The target is a phage tail protein.

Target sequence: MMGFKFNNVHSSTYGLRVRTVLPPGIPQARYTLVNVIGKDGSYKFFDSYDDMEIIFDVLIEGSKTERRNKVVLIRSWLAGEKDLVIDYDPTTYKAVLEDSDIRDFKNNSEILTLTFKATVSA

Starting binder sequence: NEEEEEEEEEELVVQLAQINTALLTLKADGKEDKEELKELIEKAKKLLKELAKKNPELAPIVKEIESKDSDSAAIDAAPKNMLKIIKILSKPQ

Modelled complex:
């Protein structure tokens, strides 16, 4: 079963079922390009990498009141920039939750879509 | 009054969730200042005892938290205890 750990707590501890994961892509490197008369092409100076995006679809089950209380707990838990580890991925990311969206699914359940912006932890 | 009591309970749940996150963050940062951590644990116990007045099924959780040998053990148990608390509070009254 797929899951993730944020701030050293695994998603299964809060009874979350991760349905899908959009894993991070290859981060895009930014360069400053310098052209000099008499040189073919440019000098390339590495600046930094862009943030990566990691998206989870999470199933929240329970009564309407239980789901509301779980969302309160999850919002508190996912606050700030913390370590994020995806199951079966040895990489540790520094991630911040950029967006969360919730929609009805089946009886007594909802889908919470979590969008993280992340970099590889140094 | 019933609506007012429900809002008070929701506020206590929010406060407990915030304490849970603060404890986890302190442990993750290696900033286990005994005084700050003890203050947060004591505040959580007080809030949980308030909830237990109207939700007696919470009493075993209060007892479990009070029985922990160390602050580190209490922090490690906190996430699972939060889920148990939410499940108890979410039962129909």
């Amino acid at each position: 079963m797929m899951g993730f750990k944020f701030n050293n707590v695994h998603s299964s501890t809060y009874g979350l079922r991760v349905r899908t994961v959009l894993p991070p892509g290859i981060p895009q490197a930014r360069y400053t390009l310098v052209n000099v008369i008499g040189k073919d092409g440019s000098y390339k100076f590495f600046d930094s990498y862009d943030d990566m995006e990691i998206i989870f679809d999470v199933l929240i089950e329970g009564s309407k009141t239980e789901r509301r209380n779980k969302v309160v707990l999850i919002r508190s838990w996912l606050a700030g920039e913390k370590d994020l580890v995806i199951d079966y991925d040895p990489t540790t990311y520094k991630a911040v939750l950029e967006d969360s969206d919730i929609r009805d699914f089946k009886n007594n359940s909802e889908i919470l879509t979590l969008t993280f912006k992340a970099t590889v932890s140094a | 009054n019933e609506e007012e009591e429900e809002e008070e309970e929701e506020e206590l749940v929010v406060q407990l969730a915030q304490i849970n996150t603060a404890l986890l963050t302190l442990k993750a940062d290696g900033k286990e200042d005994k005084e700050e951590l003890k203050e947060l644990i004591e505040k959580a116990k007080k809030l949980l005892k308030e909830l237990a007045k109207k939700n007696p099924e919470l009493a075993p959780i209060v007892k479990e938290i009070e029985s922990k040998d160390s602050d580190s053990a209490a922090i490690d148990a906190a996430p699972k205890n939060m889920l148990k608390i939410i499940k108890i509070l979410s039962k129909p009254q």

All structures and effects on binding described here are computed predictions, and none was measured in an experiment.

## Variant 1: A17Q

A17Q is predicted to bind much worse than the starting design, which is the first baseline. In the binder's first helix, Ala17 rests against target Leu73 and hydrogen-bonds through its backbone to Ser76. With glutamine, no reliable complex emerges. The helices probably approach too closely here to admit a long polar side chain.

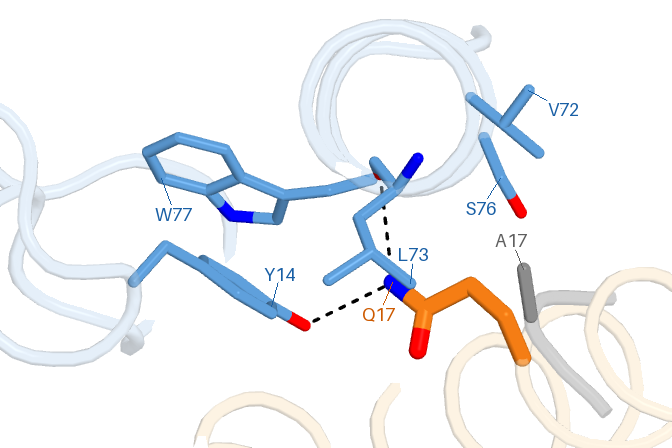
A17Q near target Val72, Leu73 and Ser76, with the old side chain gray, the new one orange and target residues blue. Here and below, any dashes link polar atoms that lie close in one sampled model; the text counts only contacts that most of the models share.

## Variant 2: K87P

Predicted binding is worse with K87P. Lys87, in the binder's fourth helix, only grazes target Glu66. Proline sits more closely against it, and binder Pro79 gains contact with target Thr13. These gains do not explain the decline, which may reflect proline's disruption of helical backbone hydrogen bonding.

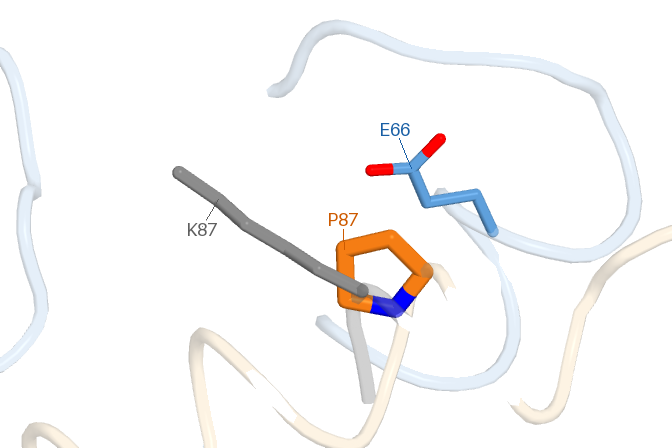
K87P beside target Glu66.

## Variant 3: V13I and L83F

Together, V13I and L83F leave predicted binding about the same, and the baseline stands. Binder residue 13 brushes target Asn69 either way, while Phe83 keeps leucine's contact with target Tyr14 and adds Gly15. Elsewhere, gains such as a salt bridge from binder Lys87 to target Glu66 may be offset by lost hydrogen bonds to target Ser76.

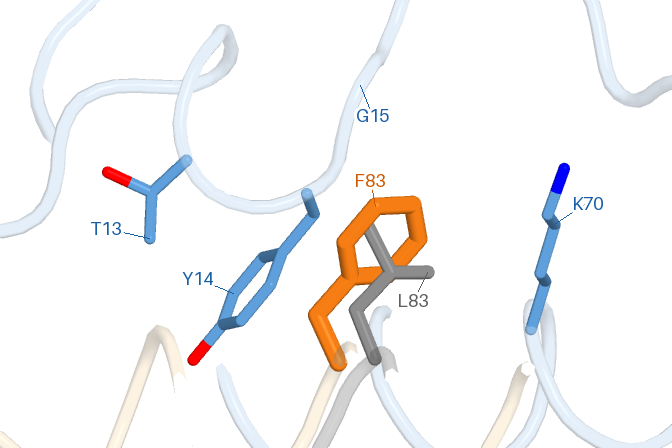
L83F with target Thr13, Tyr14, Gly15 and Lys70.

## Variant 4: L83D

The L83D variant is expected to bind much worse. Binder Leu83 lies against the ring of target Tyr14, and with aspartate the complex cannot be modelled with confidence. A carboxylate is costly to remove from water and offers little nonpolar surface, which suggests that this site needs a hydrophobic residue.

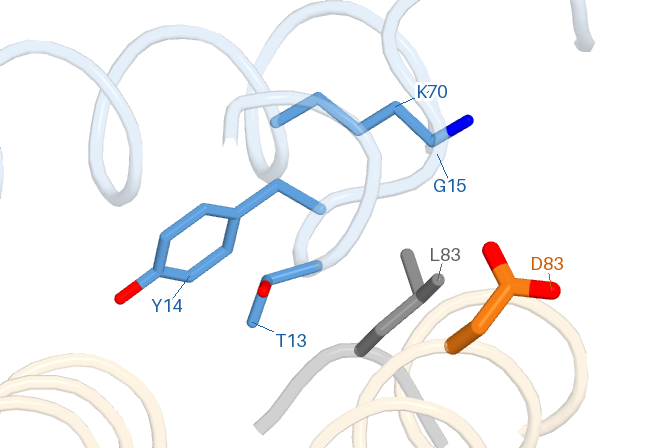
L83D near target Tyr14 and Lys70.

## Variant 5: T21A and I86V

Combining T21A with I86V gives worse predicted binding. Binder Thr21 hydrogen-bonds to target Ser76 and to the backbone at Ser76 and Trp77, whereas alanine, lacking a hydroxyl, only touches Ser76. Binder Val86 retains isoleucine's contacts with target Asn69 and Leu73 but no longer reaches Lys70. Hydrogen bonds from binder Ala17 and Asn20 also disappear. Either truncation could be responsible.

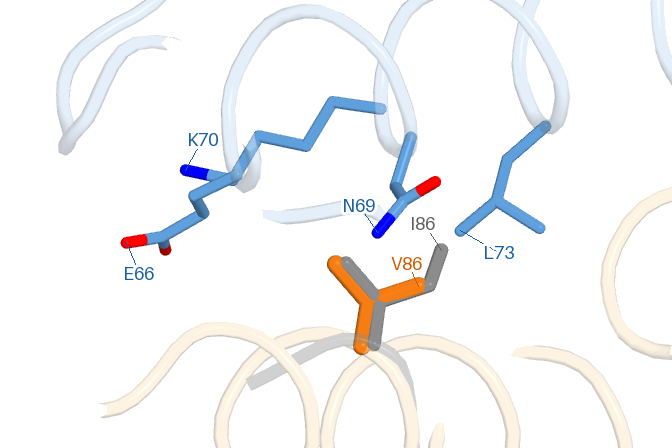
I86V with target Glu66, Asn69, Lys70 and Leu73.

## Variant 6: A17K and L24M

A17K with L24M is predicted to bind worse. In the baseline, binder Ala17 meets target Leu73 and binder Leu24 meets target Val9, but the variant has no dependable placement. Crowding by lysine would agree with the glutamine result, although the methionine may also contribute.

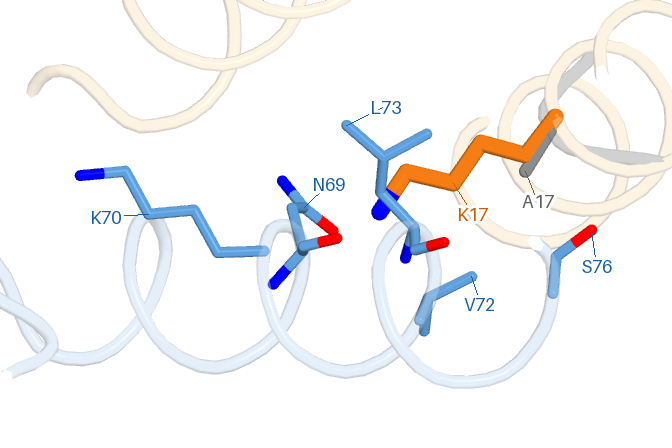
A17K near target Val72, Leu73 and Ser76, with the variant superimposed on the earlier design's pose.

## Variant 7: S90Y

With S90Y, the binder is predicted to bind much worse. Ser90, near the end of its fourth helix, nestles against target Thr65 and Glu66 and hydrogen-bonds to Asn69. The tyrosine variant finds no convincing binding arrangement. Both side chains carry a hydroxyl, but the ring holds it much farther out and probably does not fit.

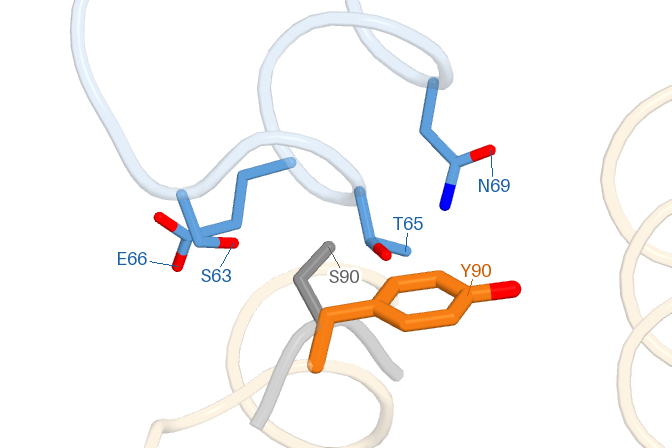
S90Y with target Ser63, Thr65, Glu66 and Asn69.

## Variant 8: I75V and P79V

The pair I75V and P79V is predicted to bind better and becomes the baseline. Binder residue 75 has no persistent target contact in either form. Binder Pro79 touches target Val9 and Tyr14, while Val79 instead makes a backbone hydrogen bond to Tyr14, plausibly using the amide hydrogen that proline lacks.

Binder Val13 also settles against target Asn69 and Val72, though binder Thr25 loses its bond to target Asn7 and binder Ile86 leaves target Leu73. The new backbone bond is an attractive explanation, but neither mutation is tested alone.

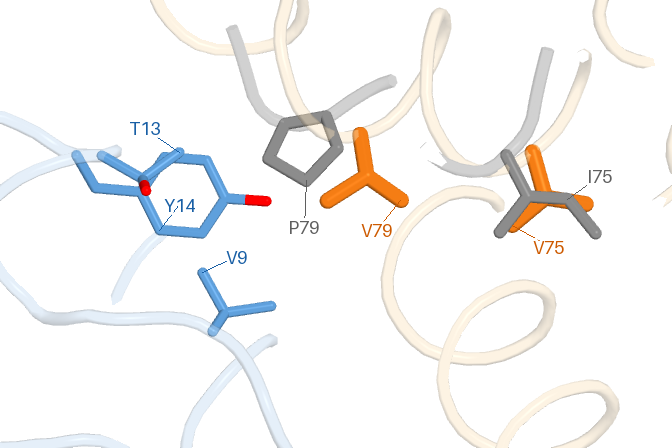
P79V and I75V with target Val9, Thr13 and Tyr14.

## Variant 9: L24P

L24P makes predicted binding much worse. Binder Leu24 covers Val9 in a target loop, and the proline variant yields no trustworthy complex. Proline likely both gives up this nonpolar contact and distorts the helix carrying binder Asn20 and Thr21.

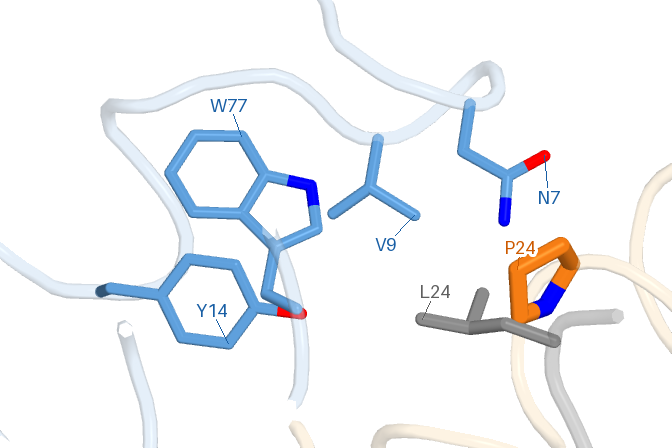
L24P with target Asn7, Val9, Tyr14 and Trp77.

## Variant 10: E10Y

E10Y is predicted to bind better and is carried forward. In the binder's first helix, Glu10 touches target Arg68 and forms a salt bridge with it. Tyrosine gives up that charge pair but lies against both Arg68 and Val72, and binder Ile86 regains target Leu73. An aromatic ring suits both arginine and valine as a neighbor, and this broader coverage may outweigh a salt bridge that competes with water.

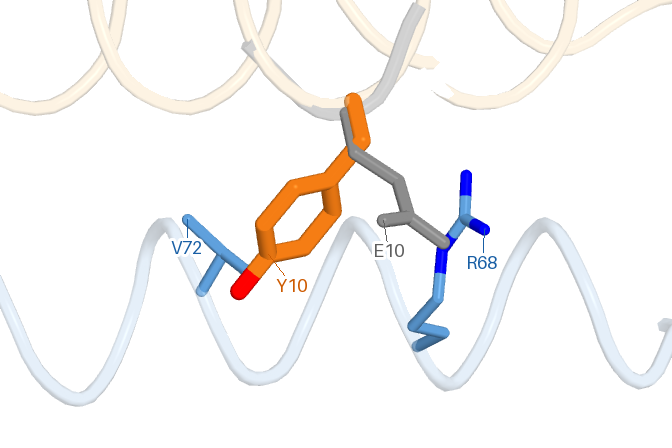
E10Y beside target Arg68 and Val72.

## Variant 11: L83G and S90A

When L83G accompanies S90A, predicted binding is much worse. In this baseline, binder Leu83 spans target Tyr14, Lys70 and Leu73, whereas glycine only skims Tyr14 and Leu73. Binder Ala90 touches target Thr65 and Glu66 but lacks serine's hydrogen bond to Asn69. Lost packing, lost hydrogen bonding and glycine's weak preference for helices could all contribute.

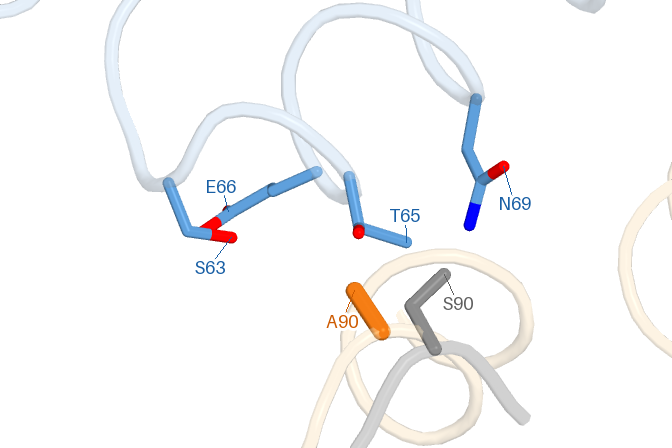
S90A with target Ser63, Thr65, Glu66 and Asn69.

## Variant 12: E6D

The E6D variant is expected to bind worse. Binder Glu6 has no lasting contact with the target, while aspartate forms a salt bridge to Arg68. However, binder Glu9 loses its own salt bridge to Arg68 and its hydrogen bond to target Asn69, and binder Val13 leaves target Val72. The new charge pair seems to displace more useful interactions, despite contacts gained at binder Thr25.

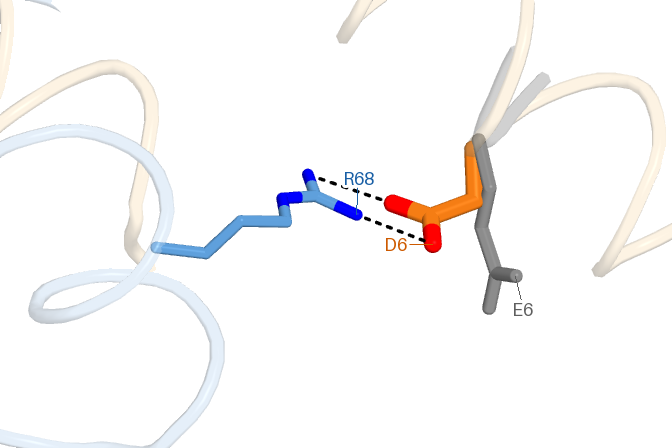
E6D beside target Arg68.

## Variant 13: A17H and I86R

A17H plus I86R is predicted to bind much worse. Binder Ala17 and Ile86 both meet target Leu73, with Ala17 also touching Val72 and Ile86 touching Asn69. The variant's position on the target is uncertain. Both replacements bring bulk and polarity to a largely nonpolar patch, and either might prevent a close fit.

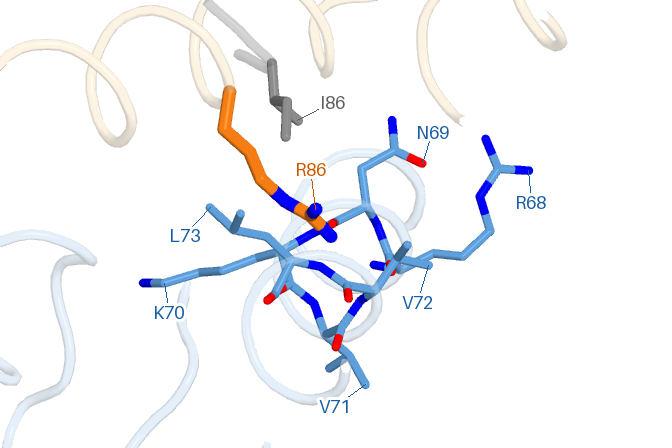
I86R near target Asn69, Lys70 and Leu73, with the variant superimposed on the earlier design's pose.

## Variant 14: V14A

Predicted binding is much worse for V14A. Binder residue 14 makes only glancing contact with target Val72 as either valine or alanine, so its direct contacts do not explain the drop. Elsewhere, binder Glu9 and Val79 lose hydrogen bonds to target Asn69 and Tyr14, respectively, and binder Leu83 leaves target Leu73. Valine may help keep the binder's helices in position.

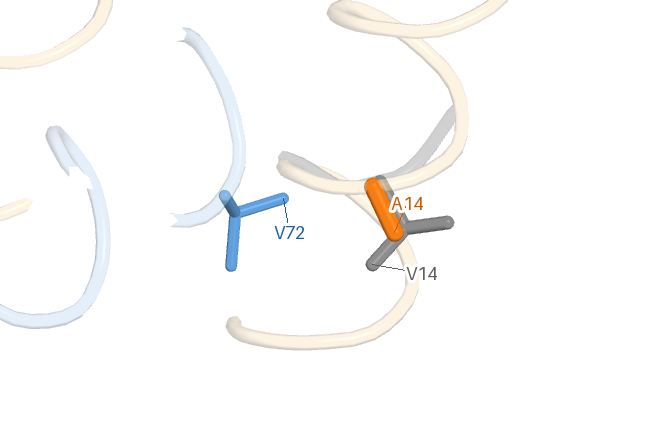
V14A beside target Val72.

## Variant 15: S90N

S90N is also predicted to bind much worse. Binder Ser90 touches target Glu66 and hydrogen-bonds to Asn69, while asparagine gives no well-defined complex. An amide can form hydrogen bonds too, so polarity alone appears insufficient. Together with the tyrosine result, this suggests a site with little room beyond serine.

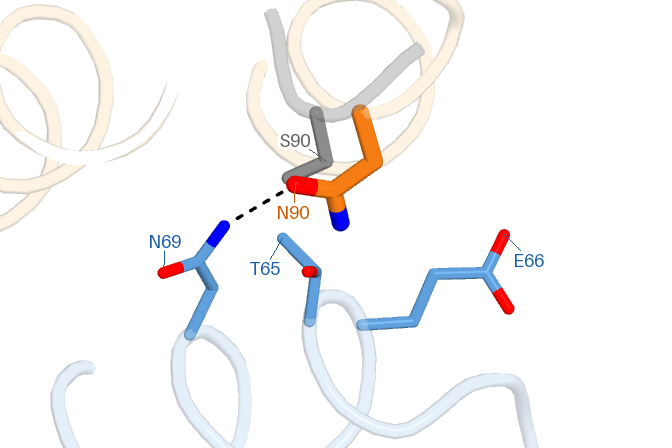
S90N with target Thr65, Glu66 and Asn69.

## Variant 16: L24R and T25W

Introducing L24R and T25W leads to much worse predicted binding. In the baseline, binder Leu24 contacts target Val9, and binder Thr25 lightly touches target Asn7 and Lys82. No credible complex is obtained for the variant. A charge beside Val9 or a bulky indole beside the loop could be at fault, and the pair does not distinguish them.

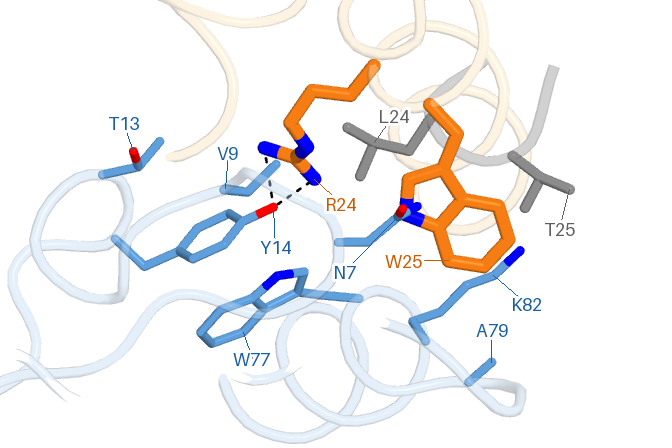
L24R and T25W near target Asn7, Val9, Trp77 and Lys82.

## Variant 17: V79I

With V79I, the design is expected to bind much worse. Binder Val79 hydrogen-bonds through its backbone to target Tyr14, but Ile79 holds no consistent target contact. Binder Glu9 also loses its bonds to target Arg68 and Asn69, and binder Leu83 leaves target Leu73. Isoleucine has the same backbone groups as valine, so its extra carbon presumably shifts the helix out of place.

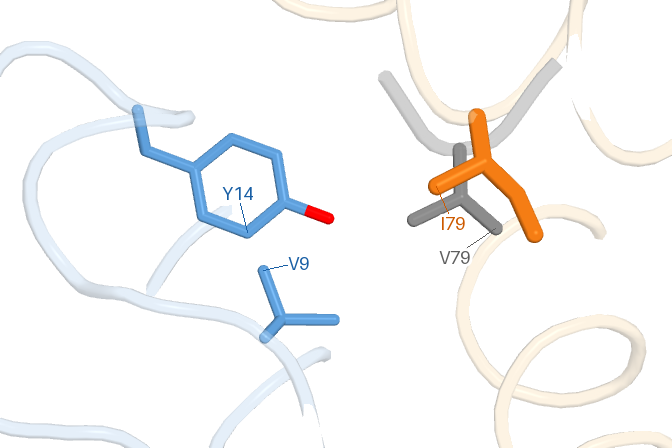
V79I with target Val9 and Tyr14.

## Variant 18: L24I

L24I is predicted to bind better and becomes the baseline. Binder Ile24 keeps leucine's contact with target Val9 and adds Asn7. Binder Thr25 recovers its hydrogen bond to Asn7, and binder Ala28 now touches that residue too. Since leucine and isoleucine are isomers, the gain probably comes from shape, with branching nearer the backbone fitting this loop more closely.

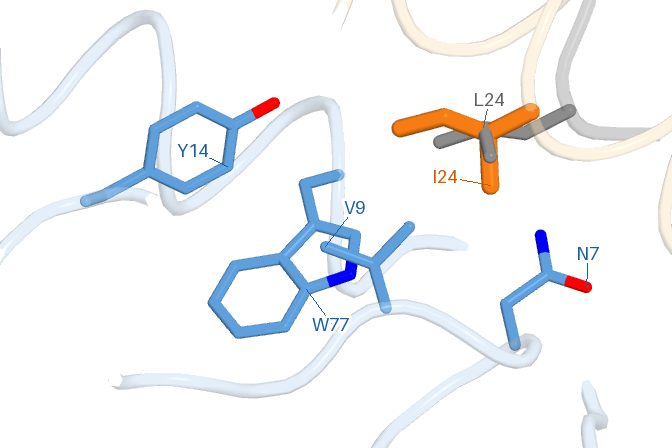
L24I with target Asn7, Val9, Tyr14 and Trp77.

## What the predictions favor

The best design carries E10Y, L24I, I75V and P79V, and is predicted to bind much better than the starting design, with a confidently modelled interface.

Final binder sequence: NEEEEEEEEYELVVQLAQINTALITLKADGKEDKEELKELIEKAKKLLKELAKKNPELAPIVKEIESKDSDSAAVDAAVKNMLKIIKILSKPQ

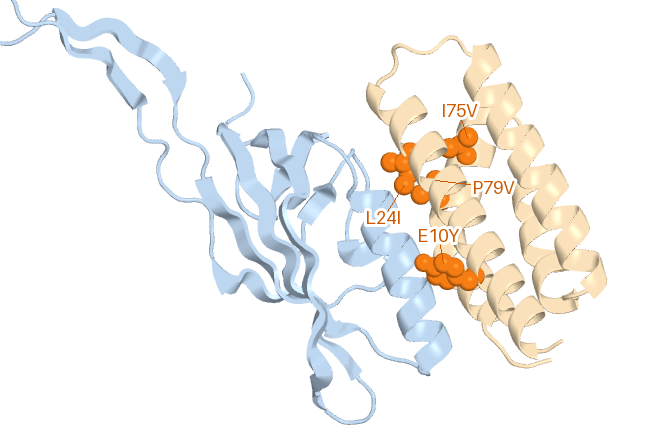
The final complex, with the target pale blue, the binder pale orange and side chains that differ from the start shown as orange spheres.

The predictions favor close nonpolar contact around target Val72, Leu73 and Tyr14, supplied by binder Val13, Ala17, Met82, Leu83 and Ile86. Binder position 17 appears to need a very small side chain, and position 83 a substantial hydrophobic one, with phenylalanine tolerated alongside V13I. At the edges, the binder does best with aromatic Tyr10 against target Arg68 and Val72, and branched Ile24 against target Asn7 and Val9. Valine is preferred to isoleucine at binder position 79 and to alanine at position 14.

The favored polar contacts join binder Glu9 to target Arg68, binder Asn20 and the Val79 backbone to target Tyr14, and binder Thr25 to target Asn7. Small hydroxyl-bearing side chains complete the set, with binder Thr21 at target Ser76 and Trp77, and binder Ser90 at target Asn69.

In the binder, the predictions argue against larger side chains at positions 17 and 90, a negative charge at 83, and proline at helical positions 24 and 87. They also discourage adding a salt bridge at the expense of neighboring contacts.